# Replacements in an antibody Fv designed against a dinitrogenase iron-molybdenum cofactor biosynthesis protein

The target was a dinitrogenase iron-molybdenum cofactor biosynthesis protein from Methanomicrobiales.

Target sequence (residues cited without a prefix): MIVCITARTKDTDAPAEQRFARAPYFVFVDTETGKSESVENPLIDAAGGVGPRAVQMLSEHGATVLITGQVGGNAARALEAGGIKVYAYRGSGSVADALAAYTAGNLQPIPLA

Starting Fv (heavy chain H: and light chain L:, each numbered sequentially): VH: QVQLQESGPGLVKPSETLSLTCTVSGFPIKTNLIHWVRQAPGKGLEWLGVIILKNKRSYNTPFTSRLTISVDTSKNQFSLKLSSVTAADTAVYYCARLYDMVFDHWGQGTLVTVSS VL: EIVLTQSPDFQSVTPKEKVTITCRASQSISDELHWYQQKPDQSPKLLIKHASELVSGIPSRFSGSGSGTDFTLTINSLEAEDAATYYCQQKWKFRFTFGQGTKLEIK

Predicted structure:
């Protein structure tokens, strides 16, 4: 499956980012292969409507899981409609640390309804 | 293809350390962590714990003082050590892959008997 | 800590009949409840994930339902090979926990 992690910079060593729709980078990890892709967020300076647009980006990259610190109400509705499960990472670690916590089952789900 | 295989001694004396290995293949261990689960004869399933890379650990509360889980990424091997065992630790020990928050693949299990 | 309580503990069943097994969580876990089948001397086998998603390769006679605290596993037309012990499992909060098990035996 494809897991998306919000990040401050493009590497898996990058600090995790708590914001979803305005995160500087989205890191997509294919857990079946271990391969990753970092995508610079084009929405970081957008005027509005960023939540659903960010969710569209996740869906287009095949993500079914999002790891982030929090989501806004419009993003939450879009994530639920898109079948994307969300897990909270609010620690001070890297993208790799957040992913490892997810794969260990240590992250709390963020309820979307 | 996903494979998990437990191995280790079937008999351990009381007060000694139980030591098991899980060898895995068919998936990257950095993105698919292995959990240990046990089942006493005629009883239910009991989660033991997991190692997160870089020596972070998550252990079930009753085992925090006796359990050590480790990983050798070069060998695709996970190890479990349970110290100071008693007859209550007699069980079938499983390693299992957590995927999408469910245990989708399990090893065959290995019975460990704690007896004098 | 989230306790999962299954009902019944044991049931003697007849082939081709409908069987239901319940799992109750001590607090709400949304849809994060999963079902496993374990036959004698075998490892557990995943049947249903996220309350209602049938795993690929599992017969369509198995189904799951529920959310929140009350969940049900249903076998719509029991086969003889369905004699096994069934476990529910969660990891919504805290540690992983399993229900105590429900054993089905053929009459």
């Amino acid at each position: 499956m494809i897991v998306c992690i919000t990040a401050r910079t493009k590497d898996t060593d990058a600090p995790a980012e708590q914001r979803f729709a305005r995160a500087p980078y989205f890191v997509f990890v294919d857990t079946e292969t271990g391969k990753s892709e970092s995508v610079e967020n084009p929405l970081i300076d957008a005027a509005g409507g960023v939540g659903p647009r960010a969710v569209q980006m996740l869906s287009e990259h095949g993500a079914t899981v999002l790891i982030t610190g929090q989501v806004g109400g419009n993003a939450a509705r879009a994530l639920e409609a898109g079948g994307i499960k969300v897990y909270a990472y609010r620690g001070s670690g890297s993208v790799a640390d957040a992913l490892a916590a997810y794969t260990a089952g240590n992250l709390q789900p963020i309820p979307l309804a | 293809q996903v494979q998990l295989q437990e191995s280790g001694p079937g008999l351990v004396k009381p007060s000694e350390t139980l030591s098991l290995t899980c060898t895995v293949s068919g998936f990257p261990i950095k993105t698919n962590l292995i959990h240990w689960v046990r089942q006493a004869p005629g009883k239910g399933l009991e989660w033991l714990g997991v190692i997160i890379l870089k020596n972070k650990r998550s252990y079930n509360t009753p085992f925090t003082s006796r359990l050590t889980i480790s990983v050798d990424t070069s060998k695709n091997q996970f190890s479990l050590k349970l110290s100071s065992v008693t007859a209550a630790d007699t069980a079938v020990y499983y390693c299992a892959r957590l995927y999408d928050m469910v245990f989708d693949h399990w090893g065959q299990g290995t019975l460990v008997t704690v007896s004098s | 800590e989230i306790v999962l309580t299954q009902s019944p503990d044991f049931q003697s069943v007849t082939p081709k009949e409908k069987v239901t097994i319940t799992c109750r969580a001590s607090q709400s876990i949304s849809d994060e409840l999963h079902w496993y089948q374990q036959k004698p001397d075998q490892s557990p086998k995943l049947l249903i994930k996220h309350a209602s998603e049938l795993v690929s390769g599992i017969p369509s006679r198995f189904s799951g339902s529920g959310s929140g605290t009350d969940f049900t596993l249903t076998i719509n037309s029991l086969e003889a090979e369905d004699a096994a012990t069934y476990y529910c499992q969660q990891k919504w909060k805290f540690r992983f926990t399993f229900g105590q098990g429900t054993k089905l035996e053929i009459k």

All structures and effects on binding were computational predictions rather than measurements.

## H:P28G, H:V50L and H:I52V

Together, H:P28G, H:V50L and H:I52V were predicted to diminish binding, so the starting design remained the running best. H:Pro28 had rested against target Glu32 and Thr33, whereas glycine only grazed Glu32. The shorter H:Val52 likewise drew back from Ala100 and Ala104, although H:Leu50 still reached Ala104. Lost packing at the two shortened side chains was a plausible cause.

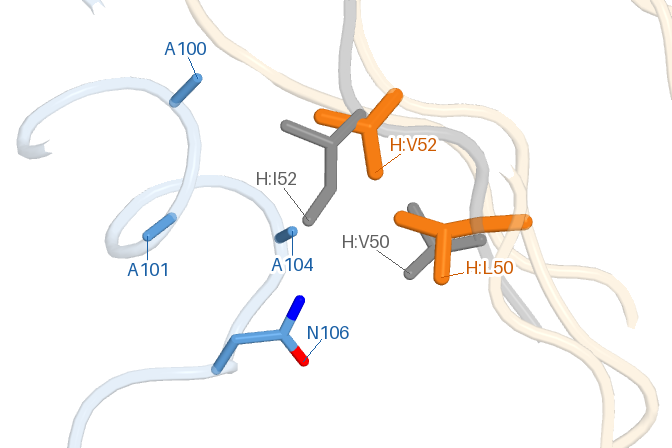
H:I52V and H:V50L beside target Ala100, Ala104 and Asn106, with old side chains gray, new ones orange and target residues blue. Throughout, dashed lines are the polar contacts of just the one model drawn; the text follows the consensus of the predictions, so the two can differ.

## H:Y99Q, L:K91S and L:W92Y

The mutant carrying H:Y99Q, L:K91S and L:W92Y was predicted to boost binding and became the running best. H:Gln99 gave up the tyrosine's contacts with target Met1 but hydrogen-bonded to Thr31 and Glu32. L:Ser91 lost the lysine's bond to the Gly105 backbone, and L:Tyr92 lay against Gln108 and Pro109 instead of Pro109 and Pro111. Elsewhere, H:Leu98 met Ala104, and L:Glu32 exchanged its Lys85 salt bridge for contacts with Tyr87. No single replacement could be credited.

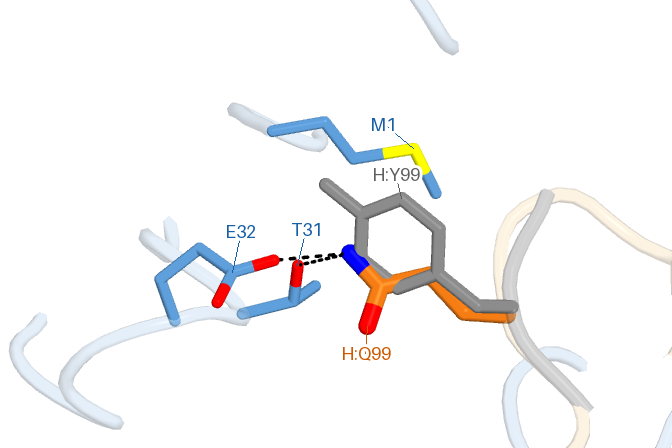
H:Y99Q with target Met1, Thr31 and Glu32.

## H:T31L, L:K93E and L:R95P

Adding H:T31L, L:K93E and L:R95P was predicted to boost binding further, and all three were carried forward. H:Leu31 lost a hydrogen bond to the backbone of target Thr31 but still packed against that residue and reached the nonpolar Leu99. L:Glu93 formed a hydrogen bond with Gln108, whose amide can donate to a carboxylate, where lysine had only packed. Neither arginine nor proline at L:95 made a stable target contact, so any effect there was presumably indirect.

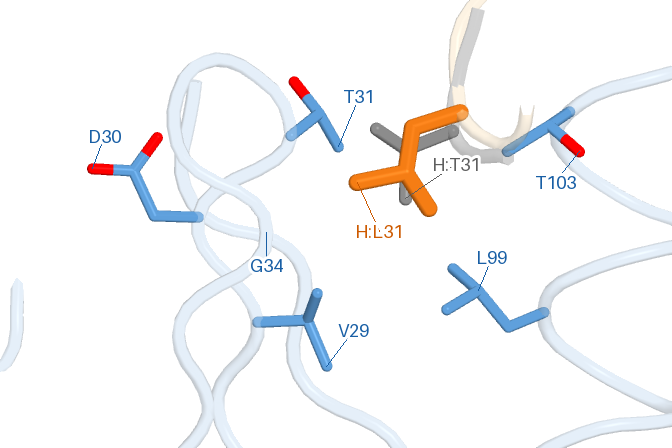
H:T31L with target Thr31, Gly34 and Leu99.

## H:L33A and H:Q99Y

H:L33A and the reversion H:Q99Y were predicted to boost binding, giving a new running best. H:Gln99 had by this stage only brushed target Met1. The restored tyrosine packed against Met1 and hydrogen-bonded to its backbone, as well as to Thr31 and Glu32. H:Ala33 kept Ala104 but released Thr103, while H:Leu31 shifted from Leu99 to Gly34. The tyrosine's polar network may have helped, but its effect was not separated from that of the alanine.

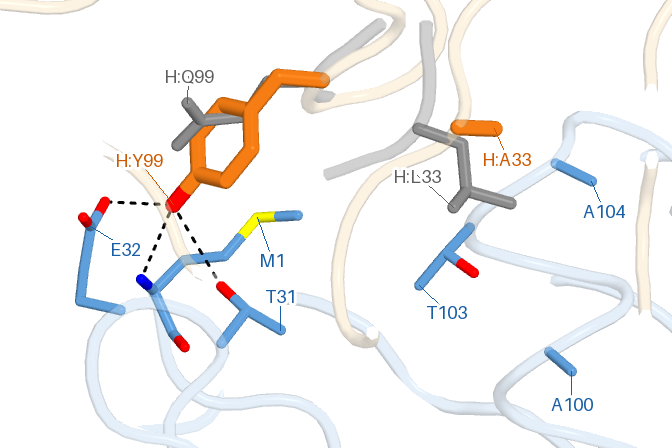
H:Q99Y and H:L33A with target Met1, Thr31, Glu32, Thr103 and Ala104.

## H:A33S and L:L54S

With H:A33S and L:L54S, predicted binding was essentially unchanged, and neither was kept. H:Ser33 remained against target Ala104 and added a hydrogen bond to the Thr103 backbone, but H:Leu98 lost its Ala104 contact, perhaps offsetting the gain. Position L:54 made no lasting target contact in either form.

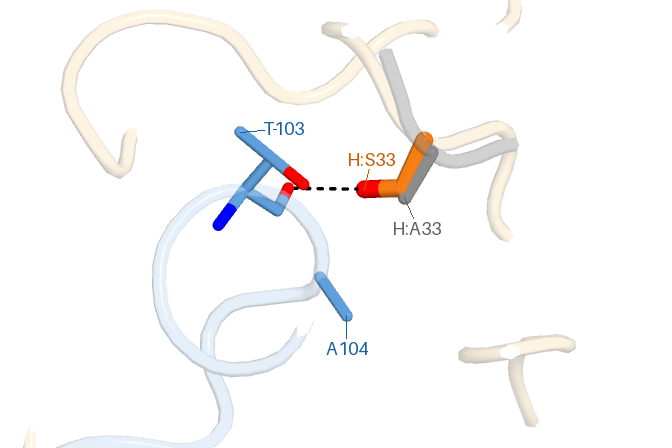
H:A33S beside target Thr103 and Ala104.

## H:L53T and H:S58A

The pair H:L53T and H:S58A was predicted to leave binding much as it was, and the running best stood. Threonine only skimmed target Ala100, where H:Leu53 had packed, suggesting that this contact contributed little. H:Ser58 no longer engaged the target in the running best, and neither did alanine.

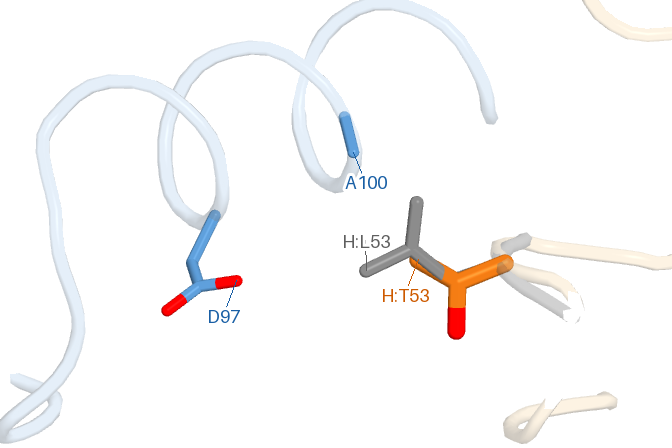
H:L53T near target Asp97 and Ala100.

## H:Y99L, L:E32Y and L:E93N

Combining H:Y99L, L:E32Y and L:E93N was predicted to diminish binding, and the mutant was set aside. H:Leu99 still packed against target Met1 but, having no hydroxyl, lost the hydrogen bonds to Met1, Thr31 and Glu32. L:Tyr32 preserved the contacts with Tyr87 and Pro109, and L:Asn93 the bond to Gln108. This pointed toward H:99, although L:Tyr92 also slipped off Gln108.

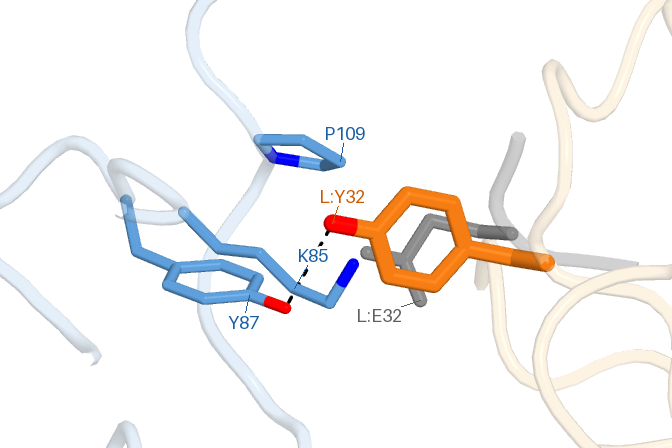
L:E32Y with target Lys85, Tyr87 and Pro109.

## H:L31V, H:I52R and L:S91E

H:L31V, H:I52R and L:S91E were predicted to diminish binding sharply and were discarded. The Fv could not be placed reliably, leaving its new contacts unknown. H:Ile52 had packed against target Ala104 and Asn106, and L:Ser91 had just reached Gly105. Longer, charged side chains may have fitted poorly against this uncharged stretch.

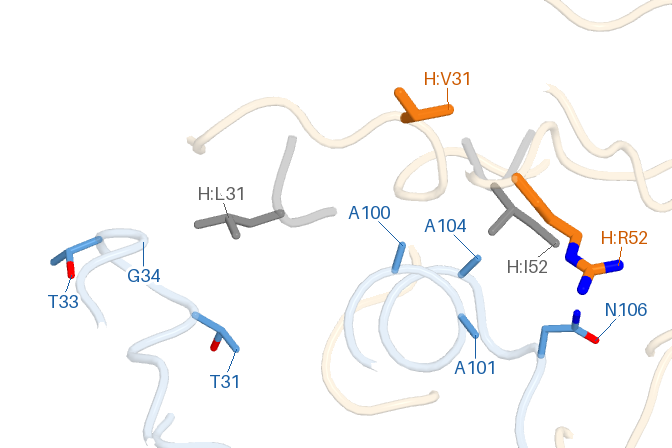
H:I52R and H:L31V laid onto the earlier design's pose, with target Thr31, Gly34, Ala104 and Asn106.

## H:L31V and L:F94M

The replacements H:L31V and L:F94M had no appreciable predicted effect on binding and were not adopted. Valine retained the packing against target Thr31 and Gly34, as did methionine against Gly105 and Asn106. Both sites apparently accepted another hydrophobic residue, which made H:L31V an unlikely sole cause of the preceding loss.

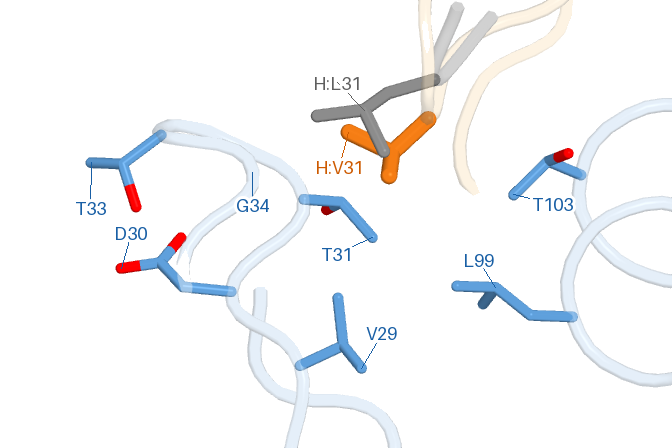
H:L31V with target Thr31, Gly34 and Leu99.

## H:H35Y, H:L53I and L:F94W

A mutant with H:H35Y, H:L53I and L:F94W was predicted to diminish binding greatly and was dropped. H:Tyr35 kept the histidine's hydrogen bond to the backbone of target Ala104, but H:Ile53 left Ala100, and L:Trp94 made only glancing contact with Ala104, Gly105 and Asn106. H:Ala33 also lost Ala104, and H:Ile52 lost Asn106. The two larger rings may have crowded this end of the target helix.

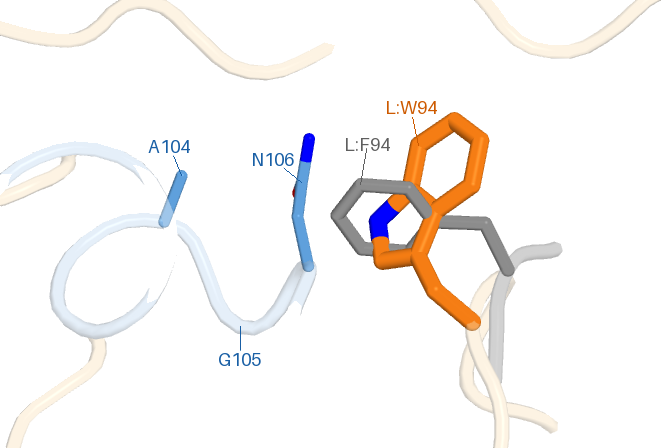
L:F94W beside target Ala104, Gly105 and Asn106.

## H:L31V, H:A33Q and H:Y99A

Introducing H:L31V, H:A33Q and H:Y99A was predicted to diminish binding severely, so the running best was retained. No dependable model of the complex emerged. Alanine could not have supplied the tyrosine's side-chain bonds to target Met1, Thr31 and Glu32, and glutamine may have fitted poorly beside Ala104.

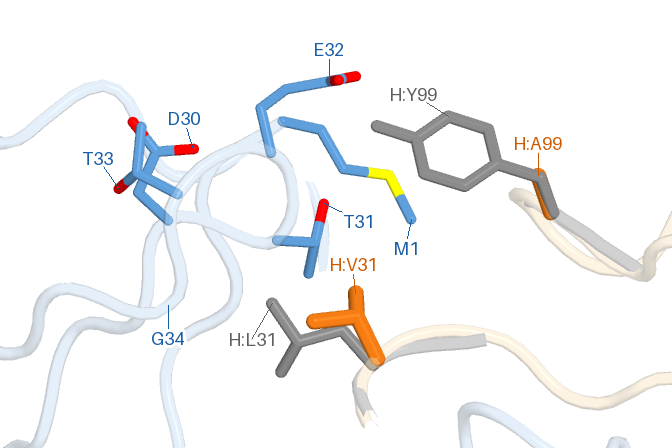
H:L31V and H:Y99A superposed on the earlier design's pose, with target Met1, Thr31, Glu32 and Gly34.

## L:E32A, L:S91H and L:Y92H

After L:E32A, L:S91H and L:Y92H, binding was predicted to stay about level, and none was carried forward. L:Ala32 lost the hydrogen bond and packing with target Tyr87 and scarcely reached Pro109. L:His91 lightly touched Tyr87 and Leu107, while L:His92 maintained ring packing against Gln108 and Pro109. The bond to Tyr87 thus seemed dispensable in this combination.

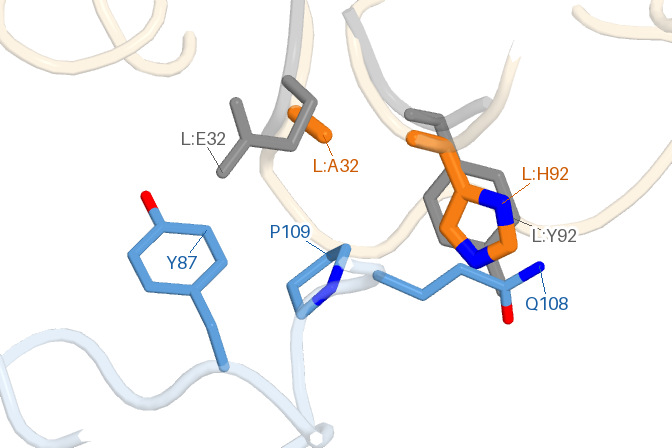
L:Y92H and L:E32A with target Tyr87, Gln108 and Pro109.

## H:P28E, L:H50W and L:Y92D

The set H:P28E, L:H50W and L:Y92D was predicted to diminish binding steeply and was rejected. The binding mode was too uncertain to assign contacts. In the earlier geometry, H:Glu28 would have brought a like charge toward target Glu32, L:Trp50 extra bulk toward Lys85, and L:Asp92 a short carboxylate in place of the ring against Gln108 and Pro109. Any of these could have contributed.

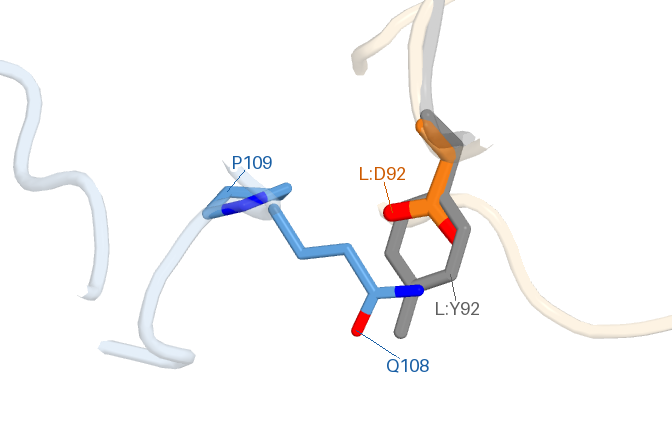
L:Y92D laid onto the earlier design's pose, beside target Gln108 and Pro109.

## H:L53I, L:E32D and L:Y92D

H:L53I, L:E32D and L:Y92D were also predicted to diminish binding greatly and were not kept. Again, the complex could not be modelled with confidence. The shorter L:Asp32 may have missed target Tyr87, but losing that contact had been tolerated with alanine. Suspicion fell instead on L:Y92D and H:L53I, each shared with an earlier large loss.

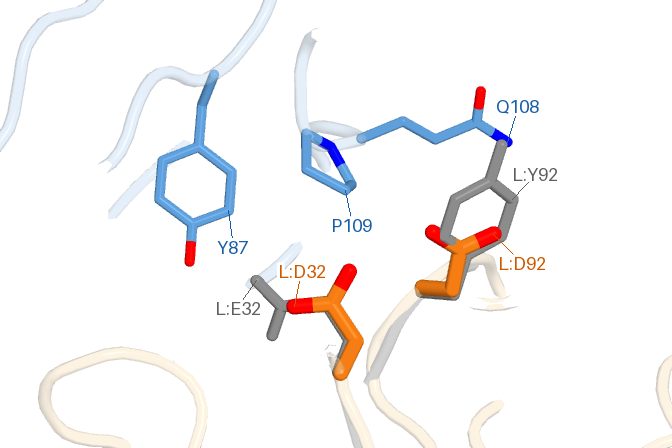
L:Y92D and L:E32D superposed on the earlier design's pose, with target Tyr87, Gln108 and Pro109.

## H:H35M and H:L53I

Pairing H:H35M with H:L53I was predicted to diminish binding markedly, leaving the running best in place. Methionine lost the histidine's hydrogen bond to the backbone of target Ala104, whereas H:Ile53 still packed against Ala100. The bond from H:Tyr99 to Thr31 and the salt bridge from L:Glu53 to Lys85 also disappeared, although H:Arg97 gained a bridge to Glu32. Loss of the histidine was a plausible explanation, but H:L53I could not be excluded.

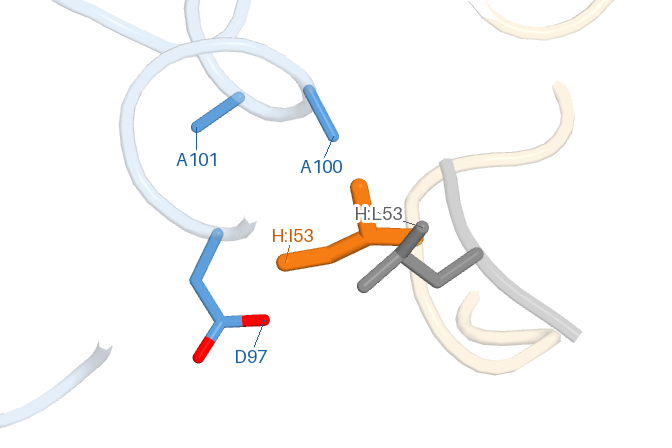
H:L53I near target Asp97, Ala100 and Ala101.

## H:P28Y, H:L31N and H:L53Y

For H:P28Y, H:L31N and H:L53Y, the prediction was little change in binding, and the mutant was not taken up. H:Tyr28 lay against target Thr33 and Gly34 instead of Glu32, H:Asn31 kept only Thr31, and H:Tyr53 still met Ala100. H:Tyr99 lost its bond to Thr31. The three replaced positions appeared to accommodate quite different side chains.

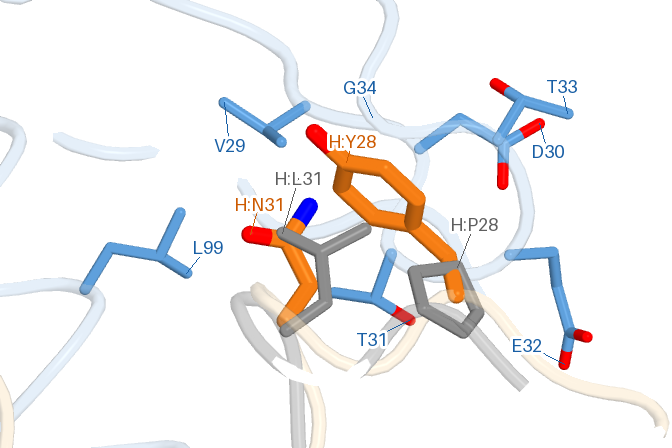
H:L31N and H:P28Y with target Thr31, Glu32, Thr33 and Gly34.

## H:A33F and H:M101L

The double replacement H:A33F and H:M101L was predicted to diminish binding strongly and was discarded. H:Phe33 spread across target Ala100, Thr103 and Ala104, while H:Leu101 kept Tyr87 and Tyr102 but lost Gly105. Despite its wider contact, the phenylalanine may have crowded the helix, or the branched leucine may have fitted less well than flexible methionine.

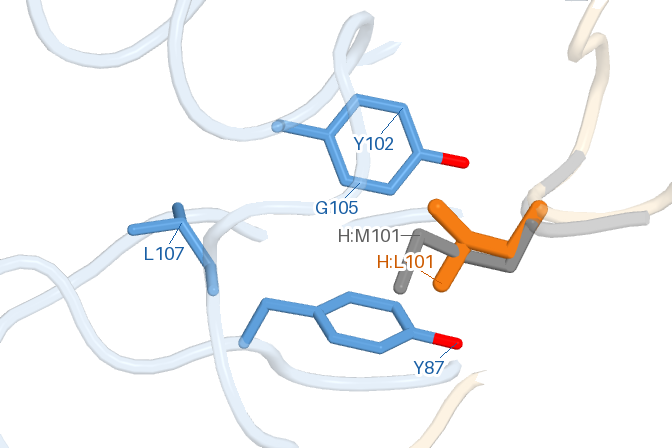
H:M101L with target Tyr87, Tyr102, Gly105 and Leu107.

## The resulting design

The best design overall was the fourth mutant, which differed from the start by H:T31L, H:L33A, L:K91S, L:W92Y, L:K93E and L:R95P. Together these were predicted to boost binding greatly, and the interface was modelled with confidence.

Final Fv: VH: QVQLQESGPGLVKPSETLSLTCTVSGFPIKLNAIHWVRQAPGKGLEWLGVIILKNKRSYNTPFTSRLTISVDTSKNQFSLKLSSVTAADTAVYYCARLYDMVFDHWGQGTLVTVSS VL: EIVLTQSPDFQSVTPKEKVTITCRASQSISDELHWYQQKPDQSPKLLIKHASELVSGIPSRFSGSGSGTDFTLTINSLEAEDAATYYCQQSYEFPFTFGQGTKLEIK

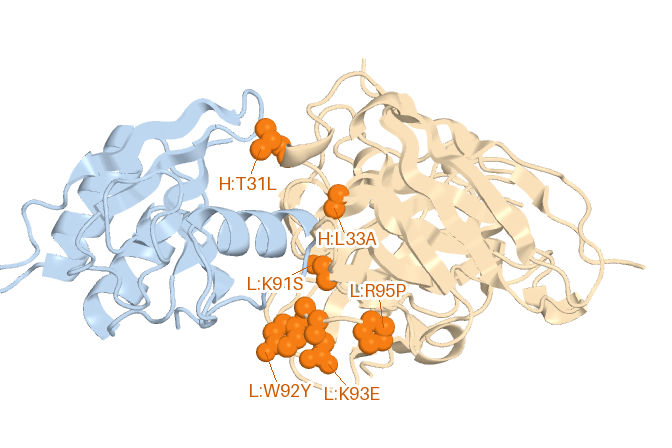
The whole final complex, with the target pale blue, the Fv pale orange and side chains that differ from the start as orange spheres.

## What the predictions favored

The predictions favored a close fit around target Ala104, Gly105 and Asn106. This meant a small alanine or serine at H:33, histidine at H:35 bonding to the Ala104 backbone, and hydrophobic packing from H:Ile52, H:Leu98, L:Phe96 and phenylalanine or methionine at L:94. H:Met101 linked this patch to Tyr87 and Tyr102.

Tyrosine was favored at H:99, where it combined packing on Met1 with hydrogen bonds to Met1, Thr31 and Glu32, although glutamine had served in an earlier background. Target Gln108 and Pro109 were best matched by a ring at L:92 and a hydrogen-bonding partner at L:93, while L:His50 and L:Glu53 engaged Lys85. Positions H:28, H:31 and L:32 allowed more variety.

The predictions argued against added bulk at H:33 or L:94, replacement of H:His35 or H:Met101, aliphatic residues at H:99, arginine at H:52, glutamate at L:91, aspartate at L:92 and isoleucine at H:53. Each was tested only alongside other replacements, so these cautions remained inferences.